The target is a Roadblock/LAMTOR2 domain-containing protein from Ustilaginomycotina.

Target sequence: MTESGTHVSIETGPNPRPLSSWPLSPDRKSPMPPCSSSTSTPPAEIEATLTRLSSHQGVLGCLVLSRHDGLVIRSGGQMFDPSGPGAKQRAELLKSVTRLVKSSVESLARDIKAIDDSDELGFLRVRTKKYEIMITPNDKYLLVVLQDPNTGTQ

Starting minibinder sequence: SIEELERRYRRAKRRYERMMERVRRRMEAAGGGDPALEREYLRLMLLHQIALQEYELLRRQELRRQNQ

Computed backbone of the complex, before any changes:
């Protein structure tokens, strides 16, 4: 009798749009509703929020990484699309970005603690000639946004 | 405007921080072992991160537009 919730096939809150078409066109749907669910974080809510983040002008992709081991929990955006032409190059970019993020956060967090043990790395922005990489760490996650440094992808 | 973006961010940040604090107090009262409270805390942490990222993204885009 503890297998309740197995029949959550009919939801009032199915997303208004399939997440698979990320982000092919501007999303005209209403903004993310206020956070109201207290049940275990449904994948749909987190997915919708990441889709909105990725739909902003100039965003090429986003990643959610595990803070502990750097494994990719979620990826999104055209630059990290695992299928279609160029998928091998995009997979290599994903791996390289992940490595850069993990290495940078580990080094900076350690050195910040050495300066003041009560301090923490809050936000890291790495600007290269081709990309701007915005990294927000916390105890459990590394949230990474890859962006066109000139805002001029359009 | 940048002031409006900052105001929106501060409101969201404050809201998530209050929600996180309430969940944290419940976890302490329960002895720190309730998986549902732990998941709710982690969810709020991620939403808090997203709010910061969205603010920084939009602020940087606005600053670049103003500097053109």
């Amino acid at each position: 009798m503890t297998e309740s919730g197995t029949h959550v096939s009919i939801e009032t809150g199915p997303n208004p749009r399939p997440l698979s078409s990320w982000p092919l066109s501007p999303d005209r749907k209403s903004p993310m509703p206020p956070c109201s669910s207290s049940t275990s974080t449904p994948p749909a809510e987190i997915e919708a929020t990441l889709t909105r983040l990725s739909s902003h002008q100039g965003v090429l992709g986003c990643l959610v990484l595990s803070r502990h081991d750097g494994l990719v929990i979620r990826s999104g955006g055209q630059m990290f699309d695992p299928s279609g032409p160029g998928a091998k190059q995009r997979a290599e970019l994903l791996k390289s970005v992940t490595r850069l993020v993990k290495s940078s956060v580990e080094s900076l967090a350690r050195d910040i603690k050495a300066i003041d043990d009560s301090d923490e790395l809050g936000f890291l922005r790495v600007r290269t000639k081709k990309y701007e990489i915005m990294i927000t760490p916390n105890d459990k996650y590394l949230l990474v946004v890859l962006q066109d440094p000139n805002t001029g992808t359009q | 405007s940048i002031e409006e973006l900052e105001r929106r961010y501060r409101r969201a940040k404050r809201r998530y921080e209050r929600m996180m604090e309430r969940v944290r107090r419940r976890m302490e009262a329960a002895g720190g072992g309730d998986p549902a409270l732990e998941r709710e805390y982690l969810r709020l942490m991620l939403l808090h991160q997203i709010a910061l990222q969205e603010y920084e993204l939009l602020r940087r885009q606005e600053l670049r537009r103003q500097n053109q």

Every structure and every effect on binding described here is inferred by computation, and none has been measured.

## Candidate 1: Pro35

What does glutamate in place of the binder's Pro35 do?

Prediction: It ranks about level with the starting design, which remains the running best. Neither residue at this position in helix 2 keeps a lasting contact with the target. The binder shifts, and its Arg64 comes to rest against target Thr153, with no evident benefit.

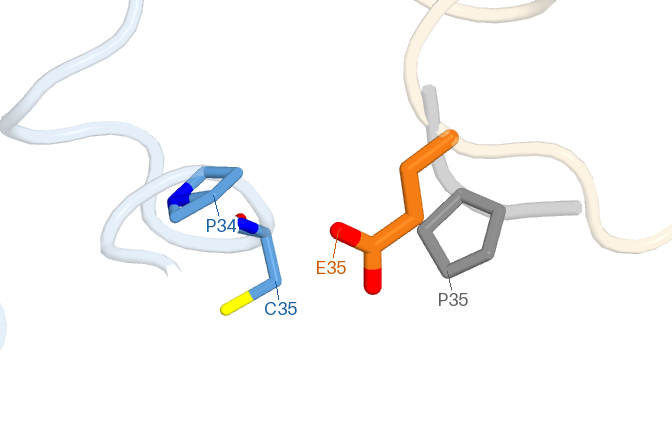
Glutamate (new side chain, orange) in place of binder Pro35 (old side chain, gray), with target Pro34 and Cys35 in blue. Here and below, any dashes link polar atoms that lie close in one sampled model; some don't hold up in repeat predictions, and the text doesn't count them.

## Candidate 2: Leu63

How does the binder fare with glutamate in place of Leu63, in helix 2?

Prediction: Predicted binding is essentially unchanged. Neither side chain engages the target consistently, which may be why exchanging a hydrophobic residue for an acidic one matters so little.

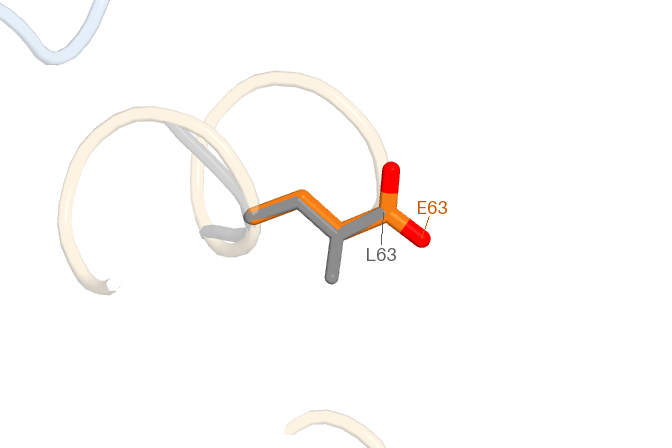
Glutamate in place of binder Leu63, with the old binder overlaid on the new pose and no target residue near enough to draw.

## Candidate 3: Leu52

What follows from glutamine in place of Leu52, in the binder's helix 2?

Prediction: The replacement is predicted to be harmless, but brings no gain. Leucine rests against target Phe123, whereas glutamine, in a shifted pose, only grazes target Gly122, Phe123 and Thr136. This hydrophobic contact appears dispensable.

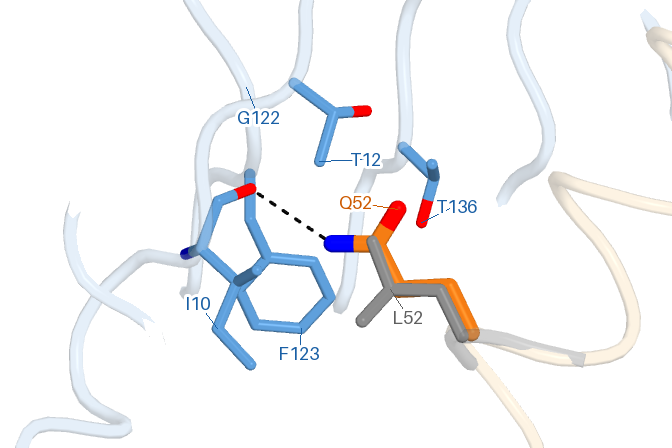
Glutamine in place of binder Leu52, with the old binder overlaid on the new pose, near target Gly122, Phe123 and Thr136.

## Candidate 4: Leu46

How does tyrosine in place of Leu46, in helix 2, affect the binder?

Prediction: This candidate is predicted to bind worse and is set aside. Leucine nestles against target Ile46 and Tyr141. A bulkier ring with a polar tip may suit that hydrophobic spot poorly, but the new complex cannot be modelled reliably, so tyrosine's contacts are unknown.

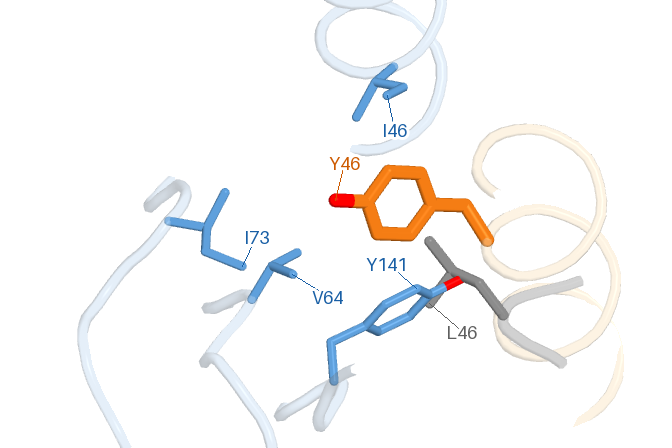
Tyrosine in place of binder Leu46, with target Ile46, Val64, Ile73 and Tyr141.

## Candidate 5: Arg59

Where does the binder rank with tyrosine in place of Arg59, in helix 2?

Prediction: It ranks about the same as the running best. Arginine lies near target Arg125, another positive charge, while tyrosine finds no stable partner. Any repulsion removed here seems too weak to matter.

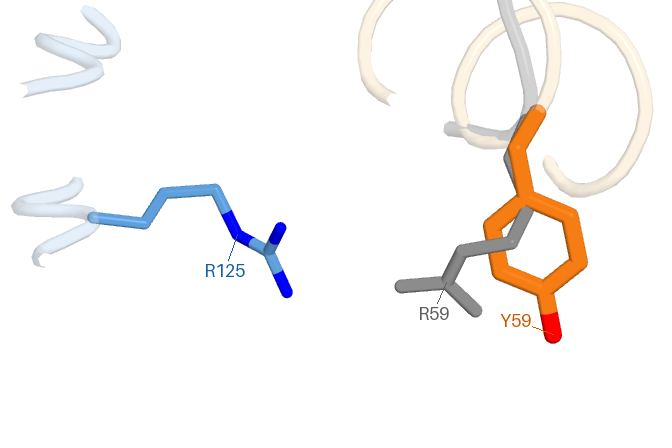
Tyrosine in place of binder Arg59, with target Arg125.

## Candidate 6: Met27

What is the effect of arginine in place of Met27, in the binder's helix 1?

Prediction: The candidate is predicted to bind about as well as the running best. Neither residue stays in touch with the target. The pose moves, bringing binder Ile50 and Glu54 against target Leu53, but the added packing yields no clear advantage.

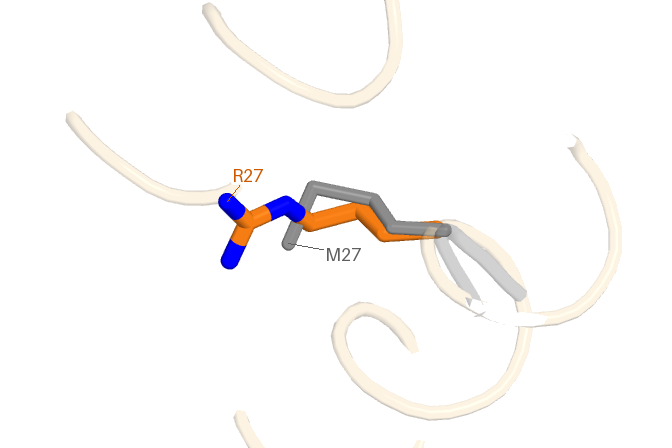
Arginine in place of binder Met27, with the old binder overlaid on the new pose and no target residue within drawing range.

## Candidate 7: Arg59

What happens with histidine in place of the binder's Arg59?

Prediction: The ranking hardly moves. The binder repositions, and histidine makes no persistent contact where arginine sits close to target Arg125. As with tyrosine, removing this pairing of like charges appears to offer little.

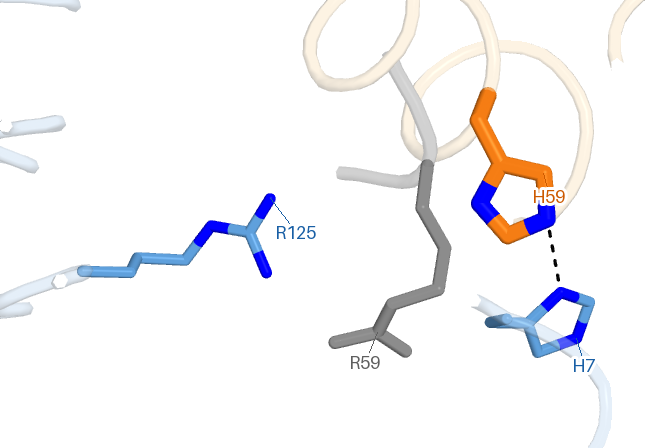
Histidine in place of binder Arg59, with target His7 and Arg125.

## Candidate 8: Arg60

How does the binder fare with isoleucine in place of Arg60, in helix 2?

Prediction: Predicted binding is far stronger, and this candidate becomes the running best, carrying Ile60 forward. Arginine forms a salt bridge with target Glu132, but also presses against target Arg125 and lies near target Arg127. Isoleucine keeps the packing against Arg125 without bringing a positive charge, so relief from repulsion plausibly outweighs the lost salt bridge.

A shift in pose may also contribute. Binder Gln61 gains a hydrogen bond to target Gln147, and binder Arg64 meets target Gly152, though it also nears Arg125. Binder Arg59 is no longer close to that target arginine, and binder Leu52 leaves target Phe123.

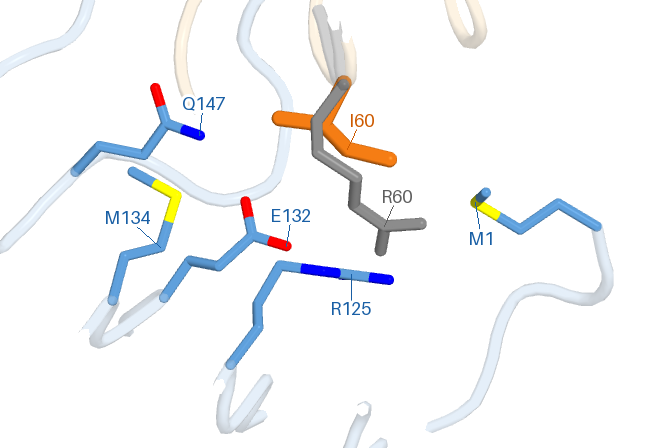
Isoleucine in place of binder Arg60, with the old binder overlaid on the new pose, near target Arg125, Glu132, Met134 and Gln147.

## Candidate 9: Glu56

What does tryptophan in place of Glu56 do in the binder's helix 2?

Prediction: It is predicted to be harmless, and the running best stands. Both residues lie against target Phe123, and tryptophan turns a like-charge encounter with target Glu11 into packing. As the pose shifts, binder Ile60 also reaches Phe123. However, binder Gln49 and Leu57 lose packing with target Thr136 and Gln147, respectively, and binder Gln53 loses its hydrogen bond to the backbone of target Leu143. Gains and losses may cancel.

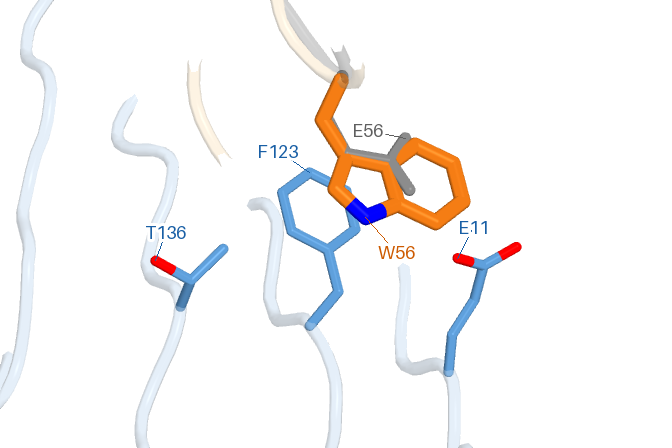
Tryptophan in place of binder Glu56, with target Glu11, Phe123 and Thr136.

## Candidate 10: Gln68

What comes of asparagine in place of Gln68, in the binder's terminal loop?

Prediction: Predicted binding stays much the same. Glutamine touches target Thr153 and Gln154 and hydrogen-bonds to the latter's backbone. The shorter asparagine touches Thr153 and bonds to that backbone instead, apparently a fair exchange, even though binder Leu47 loses contact with target Glu45.

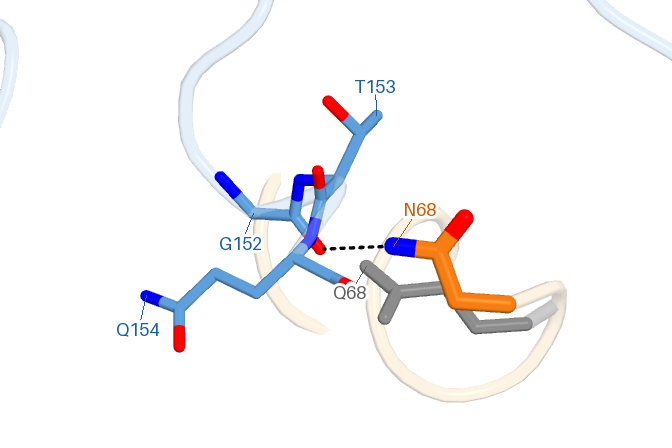
Asparagine in place of binder Gln68, with target Gly152, Thr153 and Gln154.

## Candidate 11: Arg24

How does leucine in place of Arg24, in helix 1, affect the binder?

Prediction: The candidate ranks alongside the running best. Arginine has no lasting target partner, and leucine merely brushes target Trp22, probably burying too little surface to help.

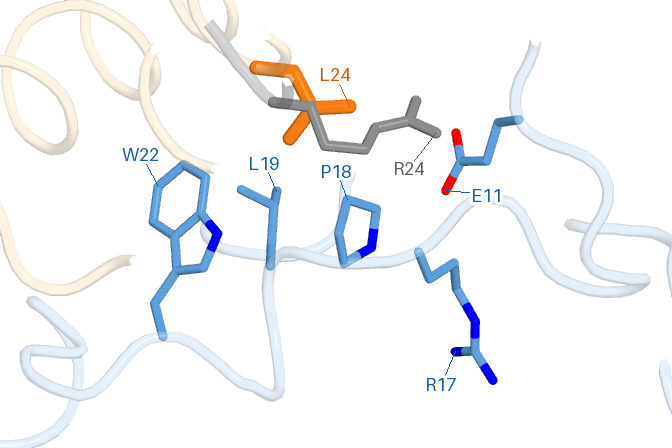
Leucine in place of binder Arg24, with target Glu11, Arg17, Pro18, Leu19 and Trp22.

## Candidate 12: Leu47

What follows from lysine in place of Leu47, in the binder's helix 2?

Prediction: The replacement is predicted to be harmful and is not kept. Leucine fits against Glu45, Ile46 and Thr49 on a target helix, while lysine holds no contact, even with the acidic Glu45. Binder Arg43 trades its salt bridge with Glu45 for simple packing and leaves target Ile46, and binder Ile50 loses target Leu50. Leucine's nonpolar bulk seems to steady this whole patch.

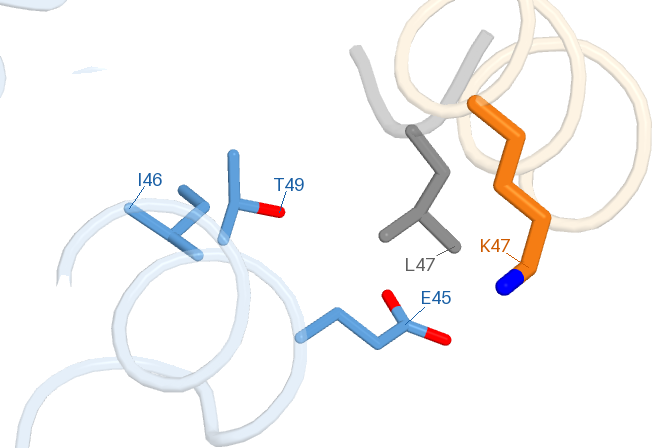
Lysine in place of binder Leu47, with target Glu45, Ile46 and Thr49.

## Candidate 13: Glu38

Where does the binder rank with tyrosine in place of Glu38, in helix 2?

Prediction: It roughly ties with the running best. Glutamate only skims target Pro23, whereas tyrosine leans on target Trp22 and hydrogen-bonds to target Lys140. The contacts do not explain why these additions bring no gain.

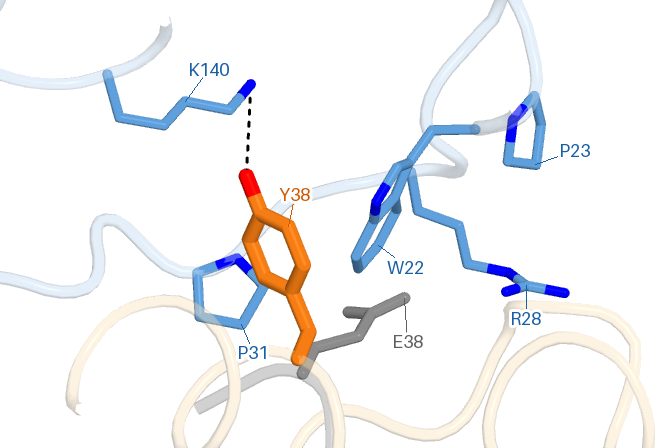
Tyrosine in place of binder Glu38, with target Trp22, Pro23 and Lys140.

## Candidate 14: Glu38

What happens with lysine in place of the binder's Glu38?

Prediction: Reversing the charge is predicted to be harmless, with no benefit. The faint contact with target Pro23 disappears, and nothing stable replaces it. Since acidic, aromatic and basic residues fare alike, this position probably contributes little.

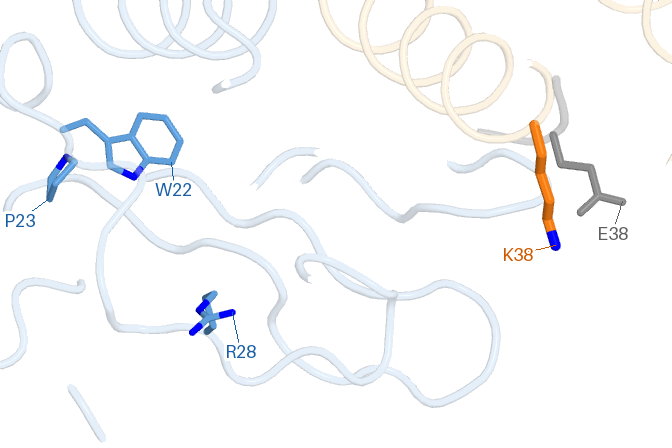
Lysine in place of binder Glu38, with target Trp22, Pro23 and Arg28.

## Candidate 15: Glu56

What is the effect of valine in place of the binder's Glu56?

Prediction: Predicted binding is weaker, so glutamate stays. Valine still meets target Phe123 and avoids the like-charge pairing with target Glu11. Binder Leu52 also regains Phe123, and binder Arg64 adds a hydrogen bond to the backbone of target Thr151. These contacts leave the decline unexplained. Perhaps short, beta-branched valine suits this helical site less well than either glutamate or tryptophan.

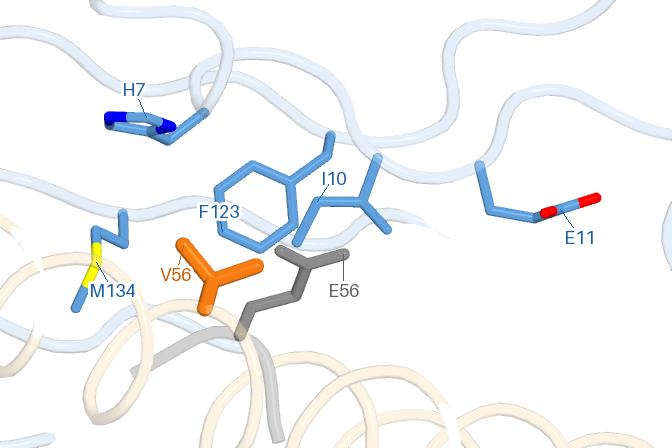
Valine in place of binder Glu56, with target Glu11, Phe123 and Met134.

## Candidate 16: Ile50

How does the binder fare with tyrosine in place of Ile50, in helix 2?

Prediction: It is predicted to bind about equally well, and isoleucine is retained. Both residues contact target Thr49 and Leu53, but tyrosine exchanges target Leu50 and Leu143 for Arg52. Binder Met45 and Leu46 gain packing with target Asp139 and Glu45, respectively. Meanwhile, binder Arg43 and Leu47 leave target Ile46, and Arg43's salt bridge with Glu45 gives way to packing. The ring seems to be accommodated by redistributing contacts.

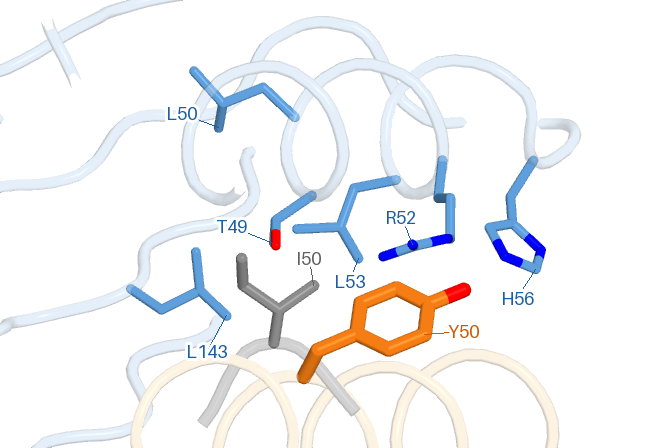
Tyrosine in place of binder Ile50, with target Thr49, Leu50, Arg52, Leu53 and Leu143.

## Candidate 17: Gln49

What comes of methionine in place of Gln49, in the binder's helix 2?

Prediction: This candidate ranks higher and becomes the running best, adding Met49 to Ile60. Glutamine hydrogen-bonds to target Asn138 and to the backbones of target Thr136 and Tyr141. Methionine gives up those bonds, keeps glutamine's packing against target Thr136, Tyr141 and Leu143, and extends it to Asn138 and Leu142. A flexible nonpolar chain may fill this partly hydrophobic site better while avoiding the cost of stripping water from an amide.

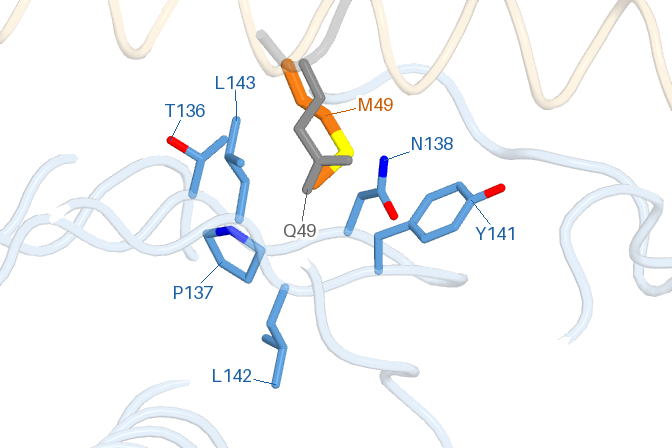
Methionine in place of binder Gln49, with target Thr136, Asn138, Tyr141, Leu142 and Leu143.

## Candidate 18: His48

What does arginine in place of His48 do in the binder's helix 2?

Prediction: Predicted binding is about the same, and the replacement is not kept. Histidine makes no sustained target contact, and arginine only just reaches target Asn138, probably too lightly to count.

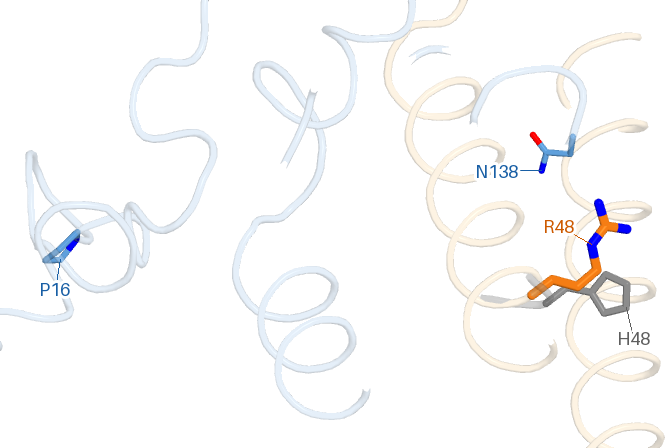
Arginine in place of binder His48, with target Pro16 and Asn138.

## What this target wants from a binder

The best design overall has isoleucine in place of Arg60 and methionine in place of Gln49. It ranks far higher than the starting design, and its interface is predicted with confidence.

Final sequence: SIEELERRYRRAKRRYERMMERVRRRMEAAGGGDPALEREYLRLMLLHMIALQEYELLRIQELRRQNQ

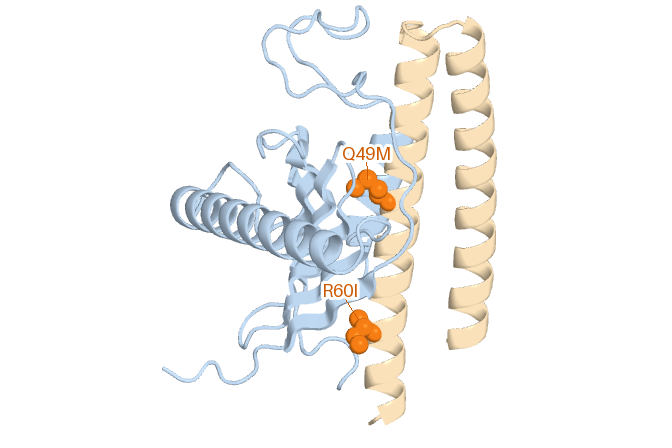
The whole final complex, with the target in pale blue, the binder in pale orange and the changed side chains, Met49 and Ile60, as orange spheres.

The predictions favor an interface carried by the binder's helix 2, with a largely nonpolar center. Binder Leu46, Leu47 and Ile50 cover the target helix around Ile46, Thr49 and Leu53, while a flexible hydrophobic side chain at binder position 49 fits against the target's strands near Tyr141 and Leu143. The largest predicted gain comes from uncharged isoleucine at binder position 60, beside target Arg125.

The modelled complex also holds contacts whose individual worth is untested. Binder Gln53 hydrogen-bonds to target Thr136 and the backbones of target Met134 and Leu143, and binder Leu57 lies against target His56, Val59 and Met134. Binder Arg43, Glu54 and Arg64 form salt bridges with target Glu45, Arg52 and Glu132, respectively.

On the binder, the predictions argue against tyrosine at position 46, lysine at 47, valine at 56 and arginine at 60. They tolerate tyrosine at 50 and tryptophan at 56, so room for a ring depends on the site, and they show no gain from the replacements tried at positions with little or no target contact.